# Nanobody edits against a halobacterial MoaD family protein

## The target surface

The nanobody covers an acidic patch on a MoaD family protein from Halobacteria, where a helix lies beside two loops. All binding outcomes here are inferred from computed structures, and nothing was measured.

Target sequence: MEIECVFFGPIQEATGTKATALTIEPGTTVAELITDLTAEYEGLEERLLTDSGEIRDSLVFTVNKRHIRHLEGEATELSDGDTVRITTSIQGG

Starting nanobody: DVQLQASGGGSVQAGGSLRLSCVASQNISSFFAVGWYRQVPGSQRERVALIYKDIELYAGSVEGRFTISRDNAKNSIYLQMNNLKPEDSAVYYCRAIRYHSYWGQGTQVTVSS

Predicted structure:
């Protein structure tokens, strides 16, 4: 199945592109997508994951404009034609 | 490598109950999520239930009838299925999710009307 990833701000800087299409297996989760993306793009792991491998709290992952915190977090499953947007929250300090 | 062994399937009449079990070869507490999926021949697997961060999630079609649980001491994941319907007939697979997904080999559930 095919999905689109759209990158914003520092995430876009790390990937060097605004968007990419990915072919993934049915049932692929956000955690597995992150693994694929960090393997593809140099420097992206540090921006997405803590040292313990958890998604950083400063990040906003949405699937079809819904934040994954309102879904199943890292275990959120992706569907054909989904758009995953990766951005940072407002950095207020 | 993680191996999962699903069991507990069988044939029951509509309205009946079954309890599925899935035993992992490694500590299941290290996974982001554990769950149960089902597949009818010719269709994609669909998620039935998931435990994520102590939150239990269910497909709408099974909510109120199925209960997922886990026992970390036994490295086991369970699915209690009550008030079974013919449309629940499928092969049921357990799944453990971390950086990769690990799947059980499946157990058949057949519900007769």

Residues are numbered sequentially along each chain, without an antibody numbering scheme. The target's helix presents A31, E32 and T35. One loop contributes G27 and T29, and the other runs from L71 to E77 and carries the glutamates E72, E74 and E77.

In the starting model, the binder's framework Y37 hydrogen-bonds to target E77, and framework R47 forms salt bridges with E72 and E77. Its CDR2 residues L50, Y52 and L57 pack on target E72, while F32 in CDR1 and R95, I97 and S101 in CDR3 cover the helix and neighbouring loops.

Every edit is in the binder, and each candidate is built on and compared with the best design so far.

## CDR1 and the neighbouring loops

Candidate 1 carries F32Y+I97L, and predicted affinity decreases. Beforehand, binder F32 packs on target A31, and binder I97 on T29 and A75. The candidate has no reliable pose, so its contacts are unknown. An added hydroxyl or shifted branching may fit poorly against these small residues.

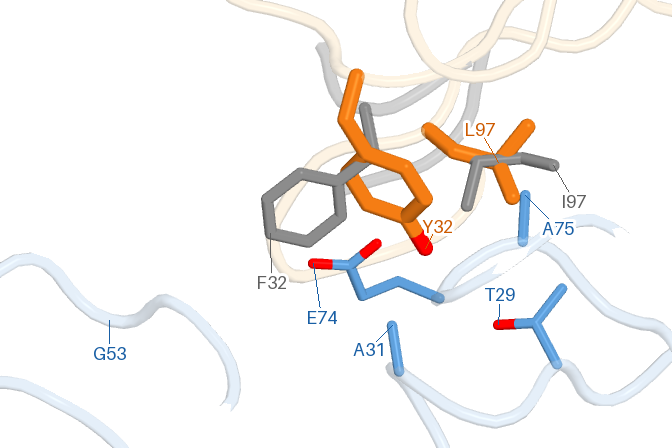
F32Y+I97L is laid onto the earlier pose near target T29, A31 and A75, with old side chains gray, new ones orange and target residues blue. Here and below, any dashes link polar atoms that lie close in one sampled model; the text counts only contacts that most of the models share.

With F32L+L50K+Y52K+Y99L, predicted binding is much weaker. Lysines might seem suited to an acidic loop, but binder L50 packs on target E72, and Y52 lies across E72, G73 and E74, hydrogen-bonding to the side chain and backbone of E74. Flexible charges may replace that surface poorly, though no dependable pose emerges to show it.

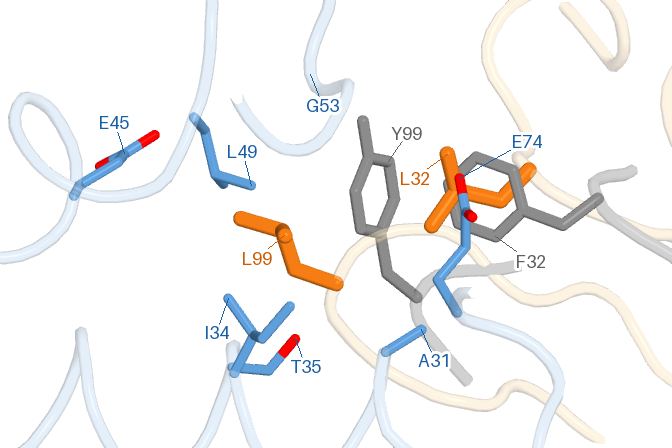
Y99L and F32L are shown with target A31, T35 and L49.

Candidate 3, F32V+I97V+Y99N+S101K, has a strongly negative predicted effect. The valines shrink side chains that pack on target A31, T29 and A75, and lysine replaces a serine whose hydroxyl and backbone both hydrogen-bond to target E32. Binder Y99 only grazes the target beforehand. The new complex is too uncertain to reveal which change matters.

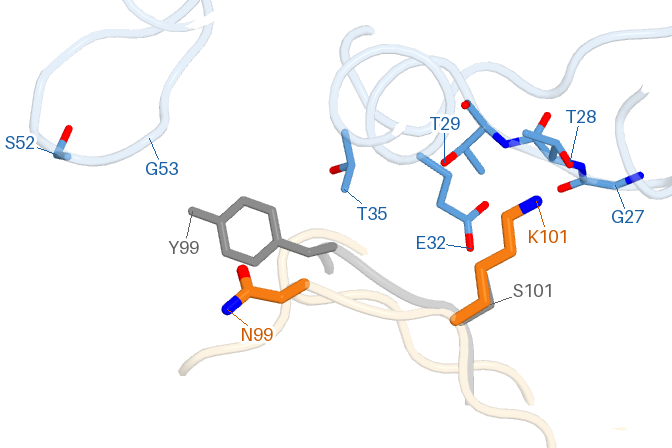
Y99N and S101K are laid onto the earlier pose beside target E32, T35 and G53.

Predicted affinity decreases with F32I+K53R. The aromatic ring on target A31 gives way to a branched aliphatic group, while binder K53 has no steady contact to lose. With no convincing placement for the candidate, the contacts leave this result unexplained.

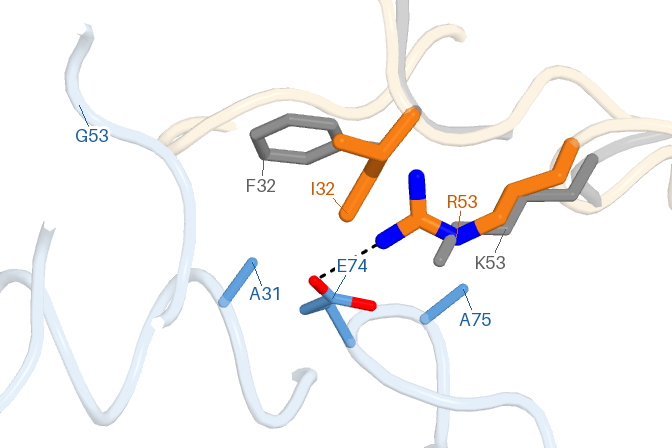
F32I and K53R are shown with target A31, G53, E74 and A75.

Candidate 5 combines F32I+V34M+E56L+L57F, and predicted binding is stronger. Binder I32 packs on target E74, where F32 touched A31, and F57 keeps the packing of L57 on E72. Neither position 34 nor 56 makes steady contact before or after. Elsewhere in the binder, R47 gains packing on target E77 and a hydrogen bond to the A75 backbone, L50 reaches A75, and I97 leaves T29.

The binder appears to settle closer to the loop around target A75, and removing its own E56 may ease repulsion from the acidic surface. F32I also appears in candidate 4, so it does not ensure a gain. All four edits are carried forward.

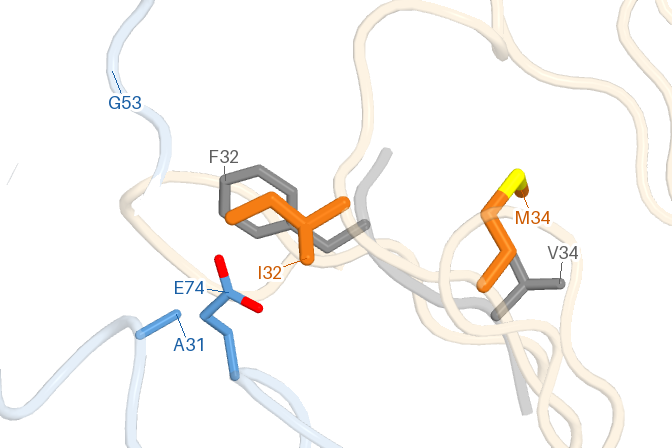
F32I and V34M are shown with target A31, G53 and E74.

## CDR3 at the helix and CDR2 at the acidic loop

For I55L+Y99G, predicted affinity decreases sharply. In the best design so far, binder Y99 hydrogen-bonds through its backbone to target T35, and I55 has no steady contact. Glycine could in principle keep that bond, so the contacts do not account for the loss of a reliable pose.

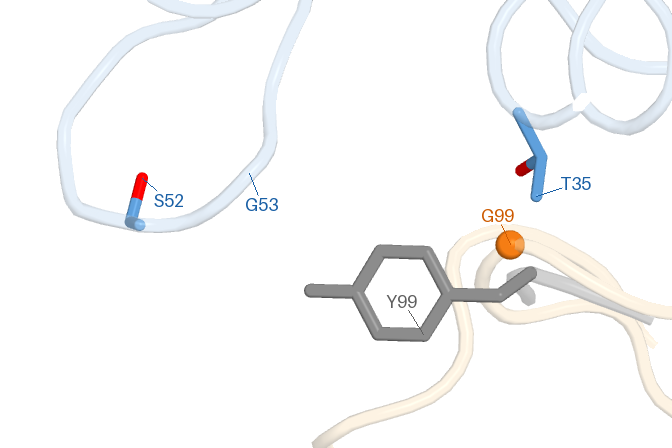
Y99G is shown with target T35, S52 and G53.

Candidate 7 introduces Y99E+S101K, with a strongly negative predicted effect. Glutamate brings negative charge toward an already acidic surface, and lysine removes the serine hydroxyl that bonds to target E32. Either could contribute, but the binder cannot be placed with confidence.

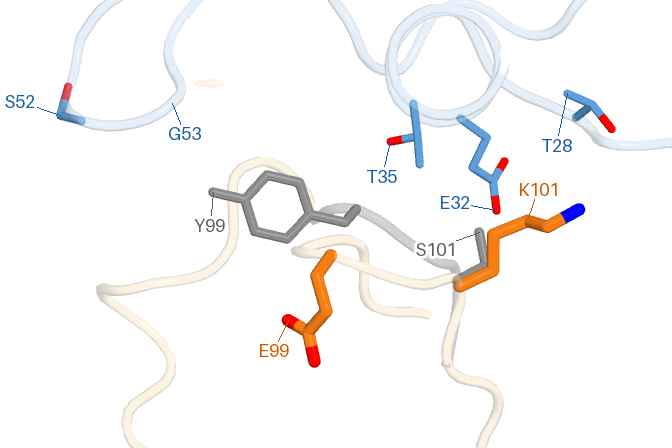
S101K and Y99E are laid onto the earlier pose near target E32 and T35.

Y52W+R95S makes predicted binding much weaker. Binder R95 forms salt bridges with target E32 and E77 and hydrogen-bonds to the G27 backbone, tying the helix and both loops to one side chain. Serine has neither its reach nor its charge, and tryptophan at 52 lacks the hydroxyl suited to target E74. No trustworthy pose results.

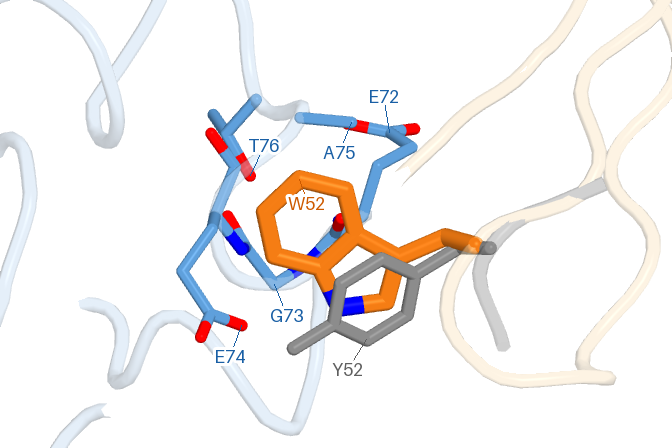
Y52W is laid onto the earlier pose beside target E72, G73 and E74.

Predicted affinity decreases greatly in candidate 9, L50P+Y52F+F57W+Y99W. Proline replaces the leucine lying on target E72 and A75 and may distort the binder's strand. Phenylalanine at 52 keeps the ring but cannot hydrogen-bond to target E74, and both tryptophans add bulk. Without a settled pose, these remain possible causes.

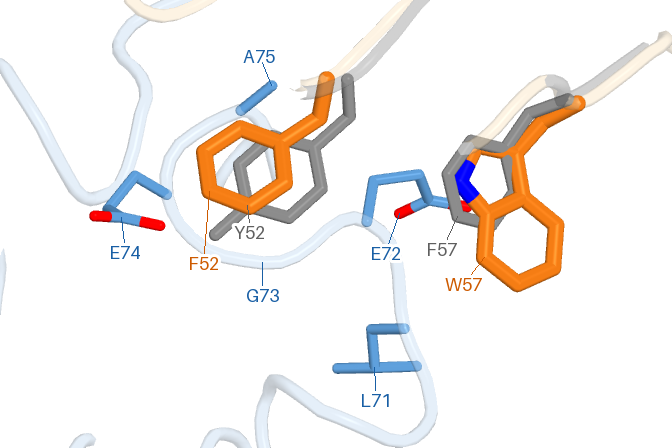
Y52F and F57W are laid onto the earlier pose along target L71 to A75.

The predicted effect of Y52F+K53D+F57A+R95S is strongly negative. Together these edits remove the hydroxyl facing target E74, the ring on E72 and the arginine bridging E32 and E77. Binder K53, which only brushes target E74, also becomes a like charge. The model offers no credible complex, plausibly because both packing and charge pairing suffer.

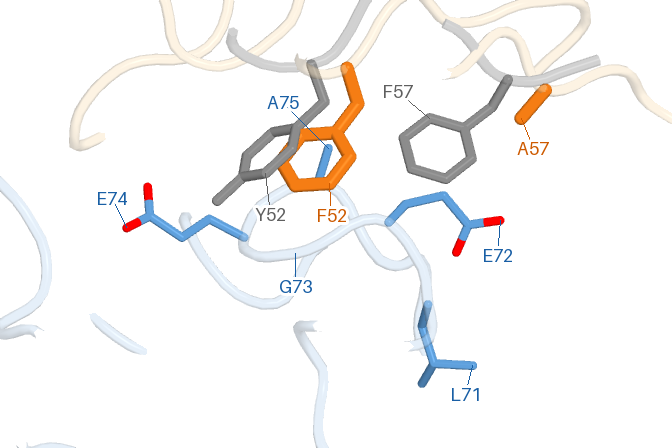
Y52F and F57A are shown with target L71, E72, G73 and E74.

Candidate 11 carries L50I+Y52V+F57L+Y99F, and predicted binding is weaker. The binder adopts a different pose. Its I50 packs on target E32 and its L57 on E77, whereas both positions previously met E72. Binder V52 touches E74 and A75 without the tyrosine's hydrogen bonds, and F99 trades the bond to T35 for packing on target E45, L49 and D51 to G53. The new packing apparently does not make up for the original arrangement.

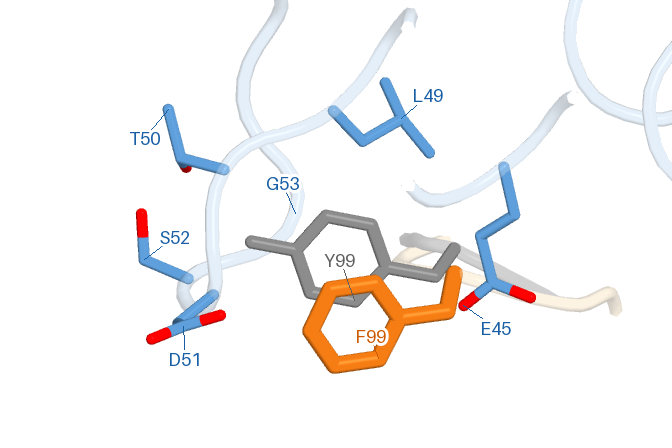
Y99F is shown with target E45, L49 and D51, with the earlier binder laid onto this candidate's pose.

## The CDR3 tip and its surroundings

With Y99L+H100R, predicted affinity increases. Binder L99 keeps the backbone hydrogen bond to target T35 and adds hydrophobic packing on target L49, although binder Y52 loses its bond to the E74 backbone. R100, like the histidine before it, only skims target E32 and T35, so any benefit from it may come from general attraction to the acidic surface. The two contributions cannot be separated, and both edits are carried forward.

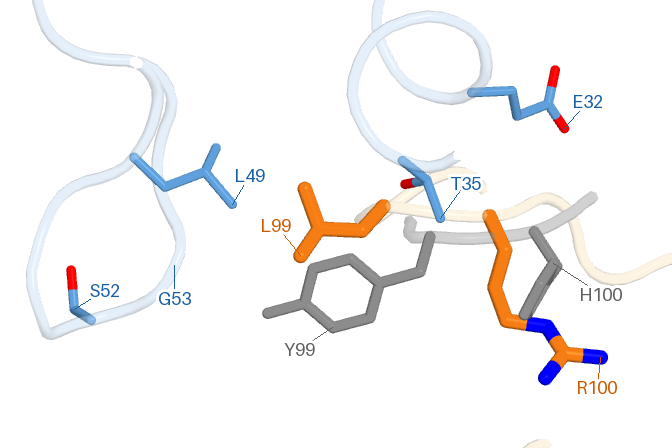
Y99L and H100R are shown with target E32, T35 and L49.

Candidate 13, Y52S+S101Y, gives much weaker predicted binding. Serine at 52 retains a hydroxyl but is probably too short to cover target E72 to E74, while tyrosine at 101 may crowd target E32, where serine bonded at close range. The resulting pose is too uncertain to interpret.

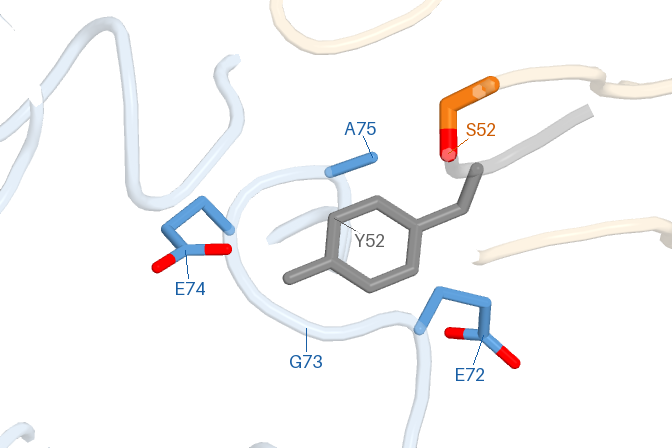
Y52S is shown with target E72, G73, E74 and A75.

A33G+L99F has a strongly negative predicted effect, and the binder docks differently. Binder A33 had only a marginal contact with target A75, and G33 has no steady one. F99 packs on target D51, giving up the T35 bond and L49 packing. Candidate 11 also shifts with phenylalanine here, which hints that this ring favours another placement, although neither candidate isolates it.

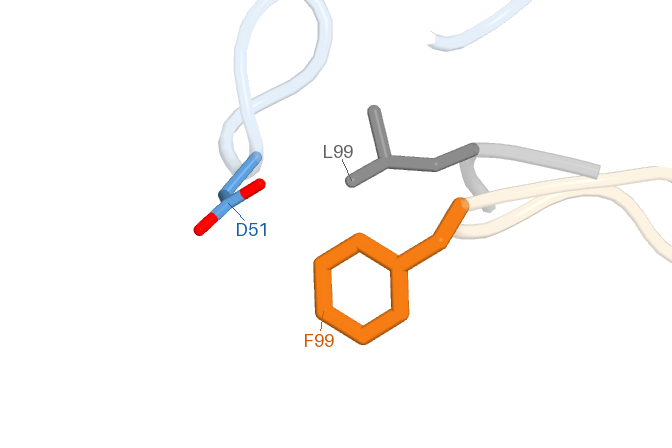
L99F is shown with target D51, with the earlier binder laid onto this candidate's pose.

Predicted affinity decreases for candidate 15, R95S+S101K. Binder S95 makes no steady contact, but K101 takes over part of the arginine's role, bonding to the target G27 backbone and forming a salt bridge with E77. Binder R47 also gains a salt bridge to E77. Target E32 keeps its bond to the backbone at 101 but loses the arginine and the serine hydroxyl, which may be why the compensation falls short.

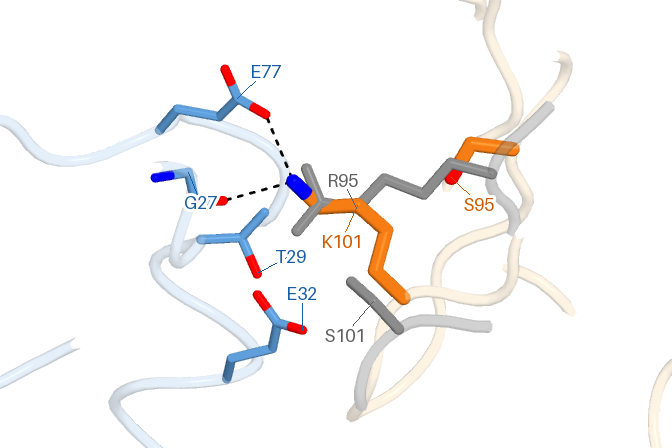
S101K and R95S are shown with target G27, T29, E32 and E77.

## The margins and the centre of the interface

A33V+R98N makes predicted binding much weaker. Binder A33 and R98 only graze target A75 and A31, respectively, and the candidate has no reliable pose. The contacts say little here, though added bulk at 33 or lost positive charge at 98 could matter.

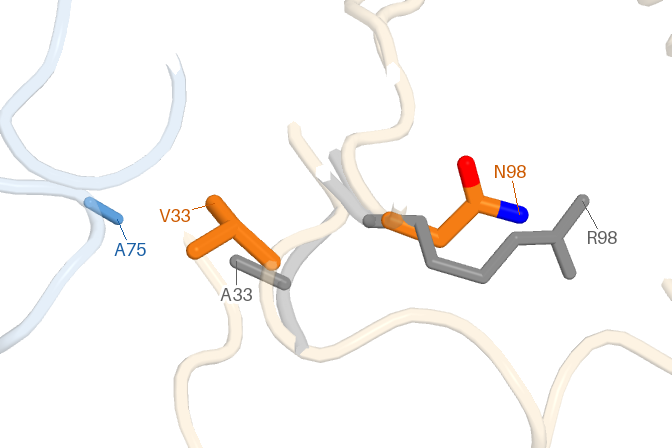
R98N and A33V are laid onto the earlier pose with target A75.

In candidate 17, I32N+S101K, predicted affinity decreases markedly. A polar amide replaces the isoleucine packed on target E74, and the serine hydroxyl at target E32 is removed again. No dependable pose is found. With binder R95 still present, K101 may lack access to the partners it reaches in candidate 15.

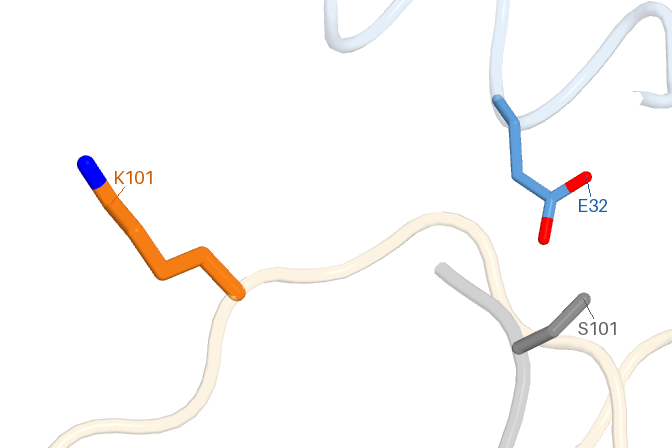
S101K is laid onto the earlier pose beside target E32.

For S30R+L99G, the predicted effect is positive. Binder G99 gives up packing on target L49 but keeps the backbone hydrogen bond to T35, so that packing appears dispensable. Position 30 makes no steady contact as serine or arginine, and the contacts do not explain the gain. Longer-range attraction is one possibility. Glycine at 99 also appears in candidate 6, suggesting that its value depends on the surrounding sequence. Both edits are carried forward.

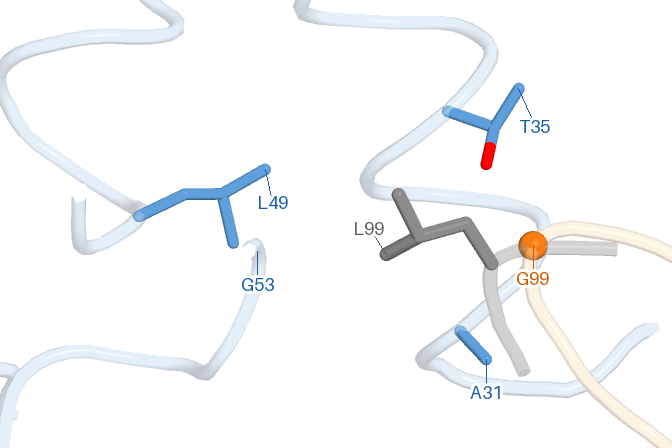
L99G is shown with target A31, T35, L49 and G53.

Candidate 19 carries I32V+L50F, and predicted binding is much weaker. By now binder I32 only brushes target E74, whereas L50 packs on E72 and A75. A rigid ring may not fit the leucine's space, but no well-defined pose confirms this, and the valine could contribute.

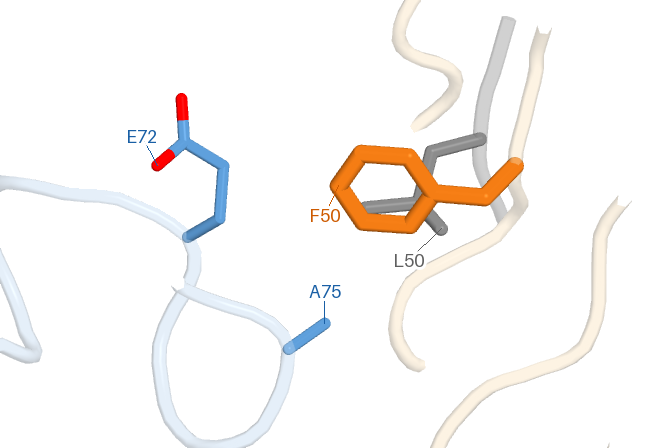
L50F is shown with target E72 and A75.

## What the target favours

The best design overall is candidate 18, which differs from the start by S30R+F32I+V34M+E56L+L57F+Y99G+H100R. Its predicted binding is much stronger than that of the start, and its interface is modelled with moderate confidence.

Final nanobody: DVQLQASGGGSVQAGGSLRLSCVASQNISRFIAMGWYRQVPGSQRERVALIYKDILFYAGSVEGRFTISRDNAKNSIYLQMNNLKPEDSAVYYCRAIRGRSYWGQGTQVTVSS

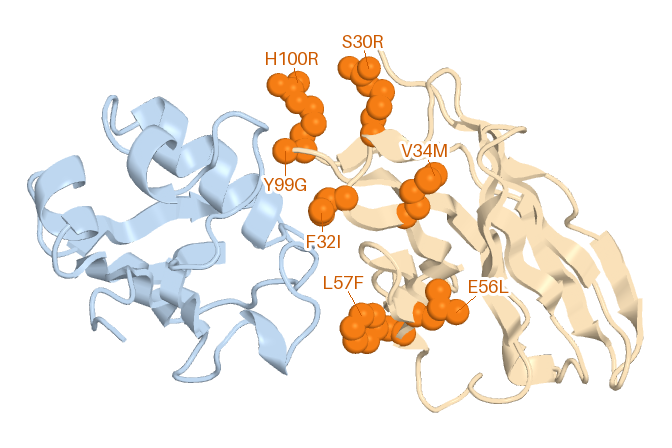
The final complex shows the target in pale blue and the binder in pale orange, with side chains that differ from the start as orange spheres.

The predictions favour a long, positive arginine at binder position 95, spanning target G27, E32 and E77, and a small hydrogen-bonding serine at 101 against E32. Along the acidic loop they favour packing: leucine at 50 on target E72 and A75, phenylalanine at 57 on E72, isoleucine at 97 on A75, and tyrosine at 52, which covers E72 to E74 and in the final model bonds to both the side chain and backbone of E74. Framework Y37 and R47, never edited, hold target E77 and the A75 backbone. Position 99 reaches target T35 through its backbone and can manage without a side chain.

Because edits always come in groups, advice on any single position is an inference. The predictions argue against replacing binder L50, Y52, R95 or S101, and against phenylalanine at 99. Added positive charge accompanies gains at the margins, at 30 and 100, but lysine in place of a fitted contact at 50, 52 or 101 appears only in candidates with weaker predicted binding.